The target was a lipocalin-like domain-containing protein from Cyclobacteriaceae: MKRLSLFILLLGLYSCELDGNSSSSTSDIGAEQLRNDLNITSGLRIVQYIDDGEDETDDFDDFLFRFSTDGTVTATRGNEVVEGSYRVFRDDGQTELELDFPPTSILDDLDDDWYFRGKANNRLTFEDDDDDNDFERLVFEF

The starting binder was a 113-residue nanobody: DVQLVESGGGLVQPGGSLRLSCAASESISSKDRMAWYRQGPGEQRELVAVIAKKDRIGYADSVKGRFTISRDNAKNMVYLLMSNLRPEDTAVYYCNRGINGPWGQGTQVTVSS

Backbone model:
């Protein structure tokens, strides 16, 4: 609640609104902001990955993710370099991150449409709503 | 944890074929990442072929067009059909489940003229 209210206040630059309804953070603003937050030259690290209720975070230790404005994402761990692609878009009132890594990499386990859930404490939190999965979560830290 | 048992290795001449099998002790499904790796003498273990989540398939460049991975979830089996074998394919071949899942004991493939 406070984070959402703070974002609305900070982003109220377009406000010529009446009370109570015009200062909303739209999904388009959310998607553009998410793209900007992902496009950090220092990169992001996975600090939580839950797959089908199982914490598999350690599988992705030491990967550094760099998202580029051209839709590529590069993950590096030591001498290992994996190139994939990503999209950020709005669907059904939610902002989504789509990841697409080669199947020959363990990063293919991250391939999905991820629903953005929030930004706090230098972390971007995503969740996935698969038909058969109870709980899938992906958290990047920048 | 699941146990994996590889079989089907052996000695074969260049240009020959082998089919490797991997038997899993527990059910496997389209949600499981199953892979074949190999390790040659003095080399690090390398990925050969993978059948990933949602049956996405990938191959190492060195084996594309020659090797085929498949699985039979009803039988808890993963296969690697190797064709047009070359001496550089000589290695111990390992089946693996997941990212940090258990390794089988391996099956030796030797390609020698």

The site was rich in aspartate and glutamate, with a small uncharged patch around the target's Pro103, Thr104 and Ile106. At the start, the binder's CDR2 lay against Pro103 and reached Asp51 and Asp108, while CDR3 met Asp59 and Ile106. In CDR1, Arg33 hydrogen-bonded to the target's backbone. Residues are numbered sequentially along each chain, not by an antibody scheme.

All structures and binding effects here were computed, not measured, and could be mistaken. Each trial changed the best design so far, called the template.

The first trial changed Val50 to Leu, Arg56 to Ser and Ile99 to Leu. Val50 had rested on the target's Pro103 and Thr104, Arg56 had touched Pro103 and formed a salt bridge with Asp108, and Ile99 had lain against Asp59 and Ile106. The predicted effect on binding was negative, and the template stayed. No reliable complex emerged. Serine's lack of charge and reach was a plausible cause, though the leucines may have contributed.

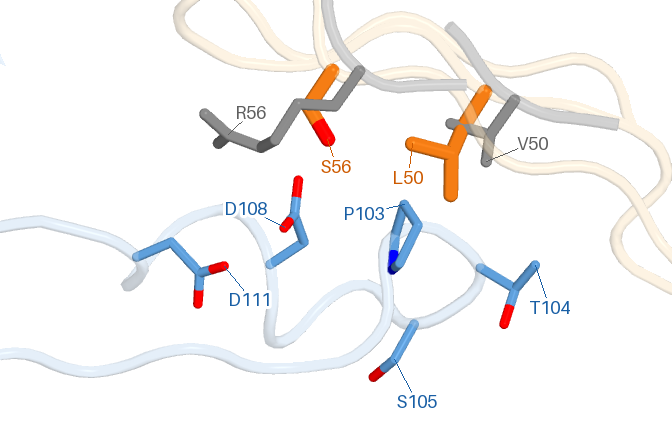
Arg56 to Ser and Val50 to Leu near the target's Pro103, Thr104 and Asp108, with old side chains gray, new ones orange and target residues blue. These views use one predicted model apiece and draw its polar contacts as dashes; the text goes by what most predictions agree on, which may be fewer bonds.

Next came Arg56 to Gln, Ile57 to Leu and Ile99 to Leu. Arg56 and Ile99 had the contacts just described, while Ile57 only grazed the target's Pro103. The set was a predicted loss for binding and was dropped. The binder again could not be placed with confidence. Both trials had removed the charge at 56 and put leucine at 99, so either could have been responsible.

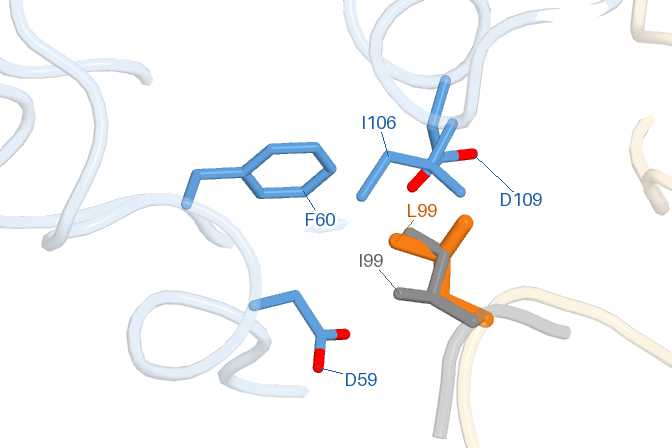
Ile99 to Leu beside the target's Asp59 and Ile106.

The third trial paired Lys31 to Arg with Arg56 to His. Lys31 had only brushed the target's Asp52 and Asp132, and Arg56 still bridged to Asp108. With these changes, recognition of the target was predicted to improve, and both entered the template. Arg31 formed salt bridges with the target's Asp51 and Glu136 and leaned on Asp52. His56 lay against Pro103, Asp108 and Asp111, hydrogen-bonding to Asp108. Arginine's broad charged tip may have engaged the acids better than lysine's, while histidine preserved a link to Asp108, but neither was tested alone.

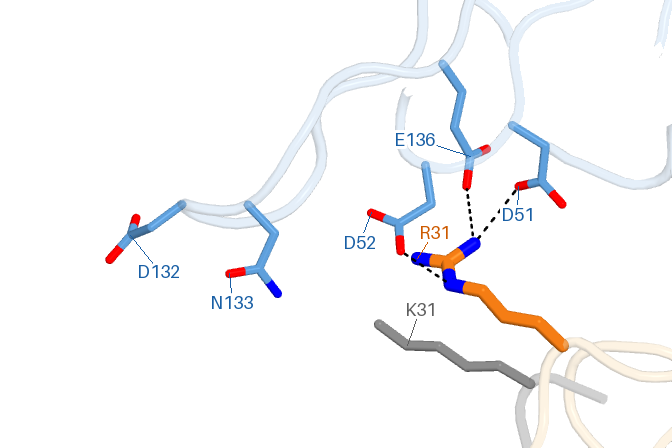
Lys31 to Arg among the target's Asp51, Asp52 and Glu136.

The fourth trial changed Gly98 to Arg, at a CDR3 position with no stable target contact. This rendered the binder about as potent as before in the prediction, so it was not adopted. Arg98 made salt bridges with the target's Asp58 and Asp59 and rested against Glu56. However, the binder's Lys53 lost its bridge to Asp51, and His56 let go of Asp108. Gains and losses across the interface seem to have cancelled.

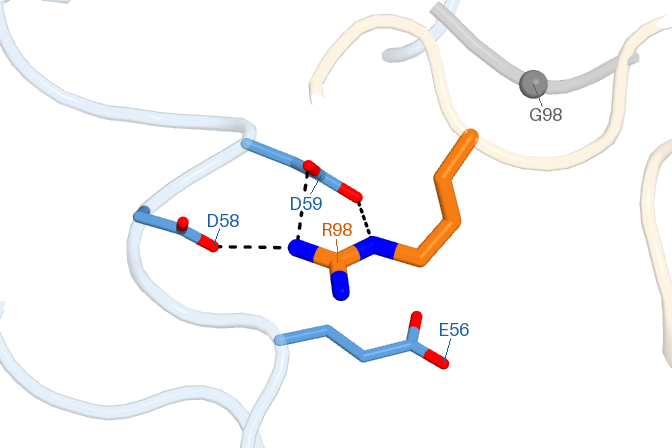
Gly98 to Arg beside the target's Glu56, Asp58 and Asp59.

Lys53 to Asn, His56 to Arg and Ile99 to Glu followed. Lys53 had bridged to the target's Asp51 and touched Asp109, His56 had met Pro103, Asp108 and Asp111, and Ile99 had met Asp59 and Ile106. Introducing them brought a steep decline in predicted binding, with no dependable docking, and the template stood. Removing a positive charge and adding a negative one near Asp59 probably suited this acidic surface poorly.

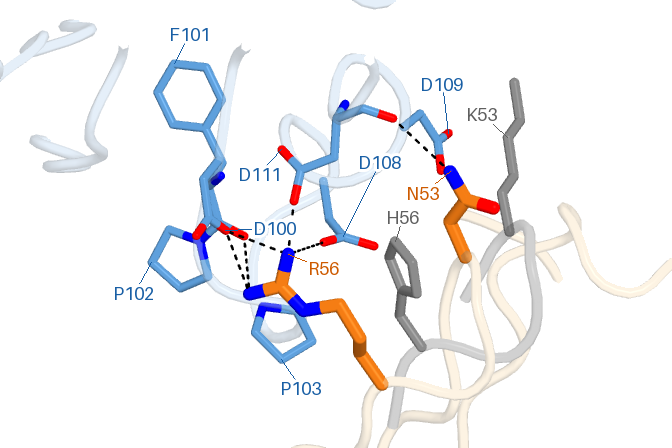
His56 to Arg and Lys53 to Asn, with the target's Pro103, Asp108, Asp109 and Asp111.

The sixth trial combined His56 to Arg, Gly98 to Arg and Ile99 to Pro. His56 had been hydrogen-bonded to the target's Asp108, Gly98 had no lasting partner, and Ile99 sat on Asp59 and Ile106. In the model the trio appeared to boost binding, and it became the template.

Arg56 now formed salt bridges with the target's Asp100, Asp108 and Asp111, hydrogen-bonded to the Phe101 backbone and lay on Pro103. Arg98 bridged to Asp58 and Asp59, Pro99 made only light contact, and the binder's Asn100 gained a hydrogen bond to the Asp58 backbone. The binder's Arg31, Lys53 and Lys54 gave up salt bridges. Proline may have stiffened CDR3 helpfully, but the credit belonged to the combination.

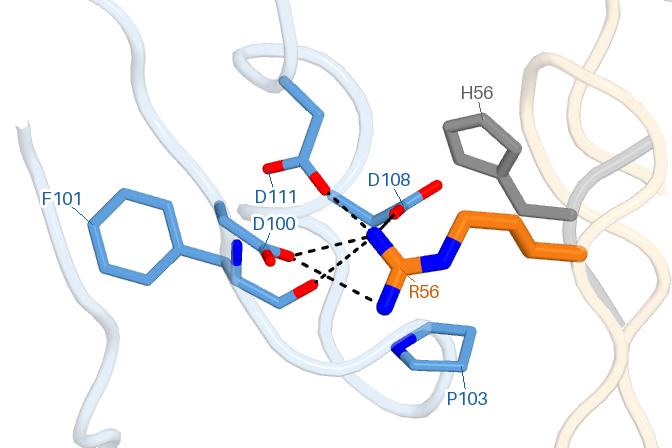
His56 to Arg, with the target's Asp100, Phe101, Pro103, Asp108 and Asp111.

The seventh trial changed Ala52 to Arg and Arg56 to Ser. Ala52 had nestled against the target's Pro103 and Asp108, beside Arg56 and its network of salt bridges. The computed effect on binding was strongly negative, and neither change was kept. No trustworthy complex was found. Serine could not reproduce that network, and arginine may have been too bulky for the space alanine had filled.

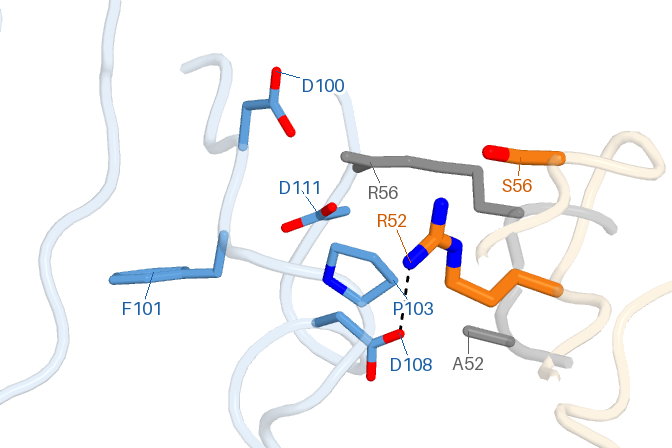
Arg56 to Ser and Ala52 to Arg near the target's Asp100, Pro103, Asp108 and Asp111.

In CDR1, the eighth trial changed Arg31 to Tyr and Arg33 to Tyr. In this template, Arg31 paired with the target's Asp134, and Arg33 lay against Ile106 and Asp109. The pair was a heavy predicted loss for binding and was discarded. The binder's placement became uncertain, perhaps because rigid, neutral rings could not replace flexible, positive side chains among so many acids.

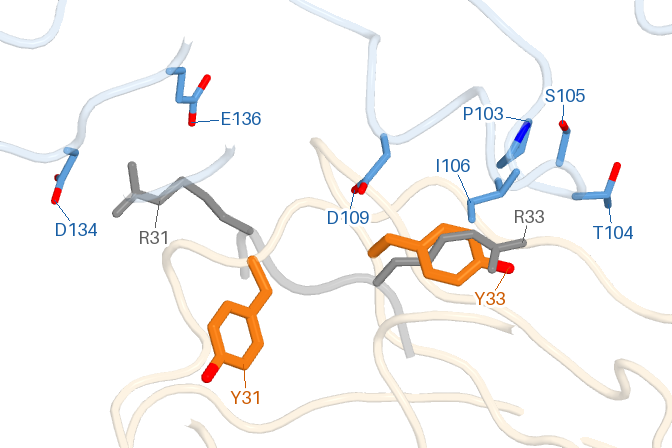
Arg33 to Tyr and Arg31 to Tyr, with the target's Ile106, Asp109, Asp134 and Glu136.

Then came Tyr59 to Ser and Pro99 to Val. The binder's Tyr59 had skimmed the target's Thr104, and Pro99 had skimmed Asp59 and Ile106. With both made, recognition was expected to deteriorate, so the template remained. Ser59 still grazed Thr104, but Val99 and the binder's Arg33 both lost touch with Ile106. Uncovering that hydrophobic residue, or loosening CDR3, may have outweighed new hydrogen bonds to the target's backbone.

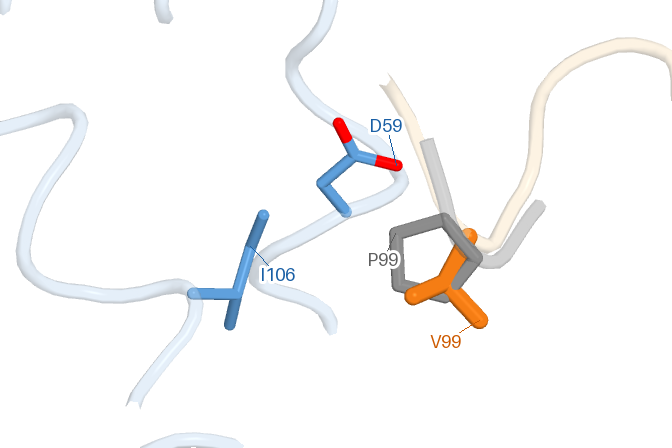
Pro99 to Val beside the target's Asp59 and Ile106.

The tenth trial changed only Pro99 to Arg, replacing that same light contact with the target's Asp59 and Ile106. This rendered the binder far less potent in the prediction, and proline stayed. Arg99 ended up close to the target's Arg77. Repulsion between them probably contributed, and a new bridge from the binder's Arg31 to Asp112 did not compensate. Even an acidic target could present a positive neighbor.

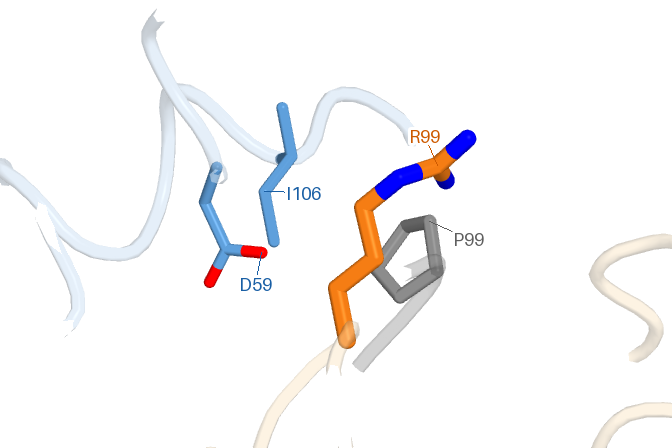
Pro99 to Arg, with the target's Asp59 and Ile106.

The next trial changed Lys54 to Ile and Tyr59 to Arg. Lys54 had no consistent partner, and Tyr59 was only just touching the target's Thr104. Introducing them gave a decline in modelled binding, and they were set aside. Ile54 found no partner either, Arg59 only brushed Thr104, and the binder's Arg31 and Arg33 actually gained interactions. The contacts did not explain the result.

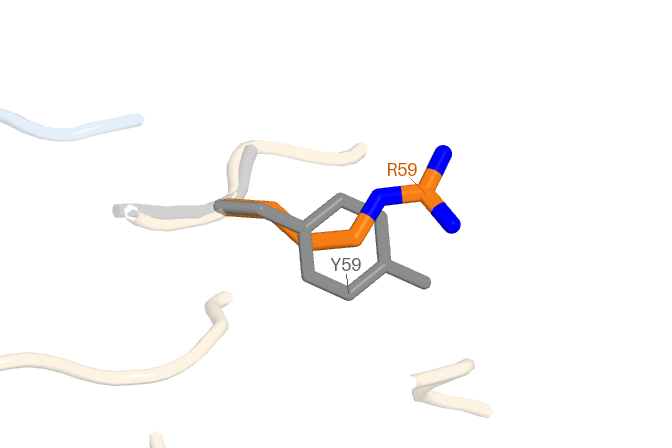
Tyr59 to Arg, with no target residue near enough to be drawn.

The twelfth trial changed Arg98 to Lys. The arginine had rested on the target's Glu56 and bridged to Asp58 and Asp59. The swap appeared to compromise predicted binding, so arginine was retained. Lys98 held only Asp59, and the binder's Asn100 lost its hydrogen bond to the Asp58 backbone. Since the charge was unchanged, arginine's ability to span neighboring carboxylates was the likely difference.

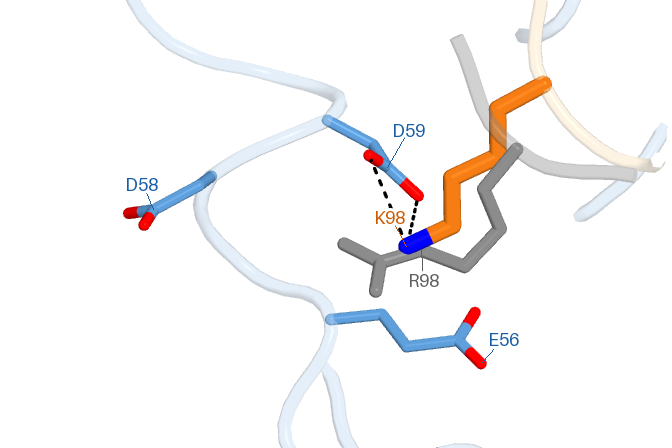
Arg98 to Lys beside the target's Glu56, Asp58 and Asp59.

Lys54 to Tyr was tried next, at a position still without a steady contact. Its predicted effect on binding was about neutral, and the template kept its lysine. Tyr54 lightly touched the target's Asp111 and Asp112, while the binder's Arg31 gained a bridge to Asp112. This position seemed to contribute little with either side chain.

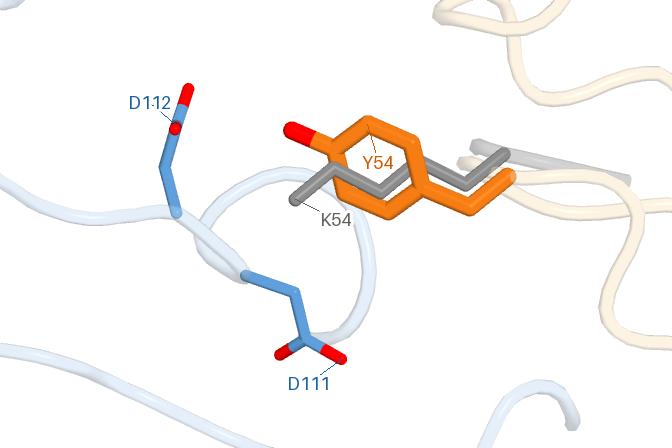
Lys54 to Tyr near the target's Asp111 and Asp112.

The fourteenth trial changed Arg33 to Tyr, Arg56 to Asn and Arg97 to Tyr. Arg33 had covered the target's Ile106 and Asp109, Arg56 had tied together Asp100, Asp108 and Asp111, and Arg97 had bridged to the target's Glu56. The set was a large predicted loss for binding and was rejected. No convincing complex formed, plausibly because so much positive charge went at once, though no single change could be blamed.

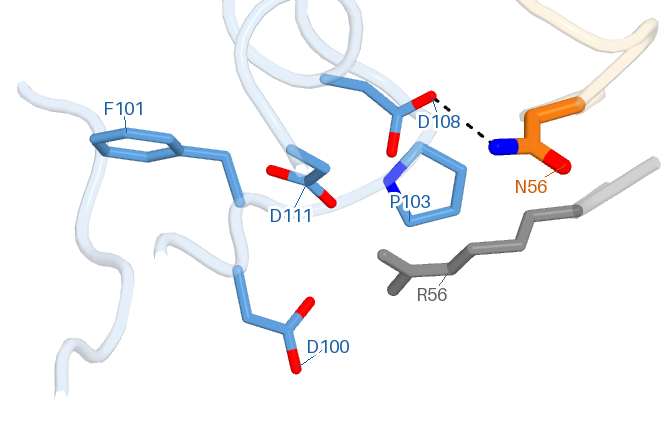
Arg56 to Asn, with the target's Asp100, Phe101, Pro103, Asp108 and Asp111.

The fifteenth trial changed Ala52 to Thr, where alanine had sat against the target's Pro103 and Asp108. With this change, recognition was predicted to improve greatly, and it joined the template. Thr52 kept both contacts and added a hydrogen bond to Asp108. The binder's Lys53 gained salt bridges with the target's Asp51 and Glu56, while Val50 lifted off Pro103 and Thr104. Threonine was probably small enough to fit while offering the carboxylate a hydroxyl partner.

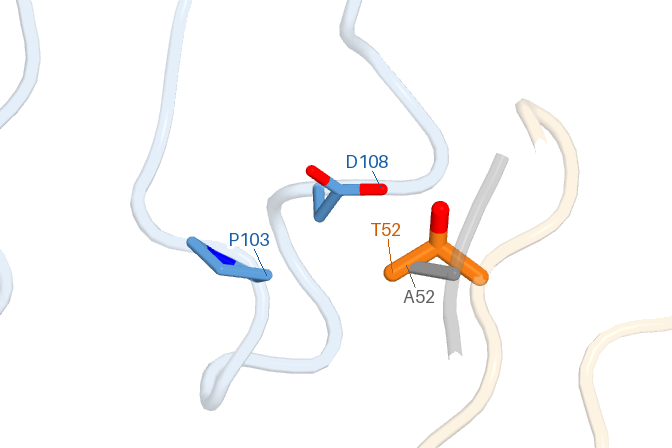
Ala52 to Thr against the target's Pro103 and Asp108.

That design was the best overall, with a confidently modelled interface and far better predicted binding than the start. It carried Lys31 to Arg, Ala52 to Thr, Gly98 to Arg and Ile99 to Pro, with position 56 back at its original arginine.

Its sequence was: DVQLVESGGGLVQPGGSLRLSCAASESISSRDRMAWYRQGPGEQRELVAVITKKDRIGYADSVKGRFTISRDNAKNMVYLLMSNLRPEDTAVYYCNRRPNGPWGQGTQVTVSS

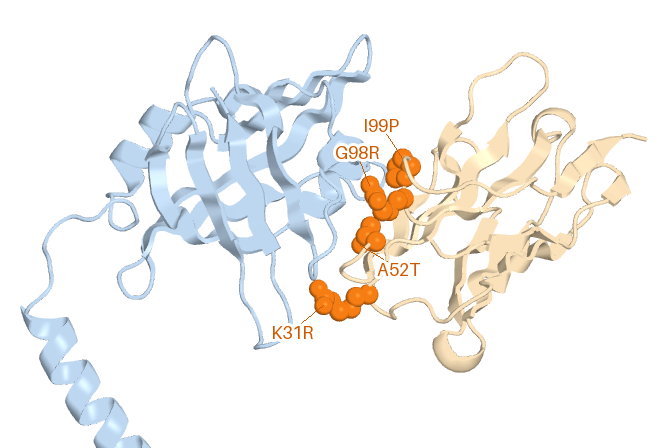
The whole final complex, with the target pale blue, the binder pale orange and side chains that differ from the start as orange spheres.

For this target, the predictions favored well-placed positive side chains around a compact contact with Pro103. In CDR2, that meant a small hydrogen-bond donor, threonine, at 52 facing the target's Asp108, and arginine at 56 reaching Asp100, Asp108 and Asp111. Lysine at 53 paired with the target's Asp51, Glu56 and Asp109. In CDR3, arginine was preferred over lysine at 98, opposite Asp58 and Asp59, with proline at 99 against Ile106 and the binder's Asn100 hydrogen-bonding alongside. Arginines at 31 and 97 served the acids at the edges, and Arg33 covered Ile106, although none of these was tested alone.

The clearest thing to avoid was arginine at 99, near the target's Arg77. Combinations that put Ser, Gln or Asn at 56, tyrosine in place of interface arginines, arginine at 52 or glutamate at 99 also fared poorly in the predictions. Positive charge was favored where it could reach an acid without disturbing the contacts around it.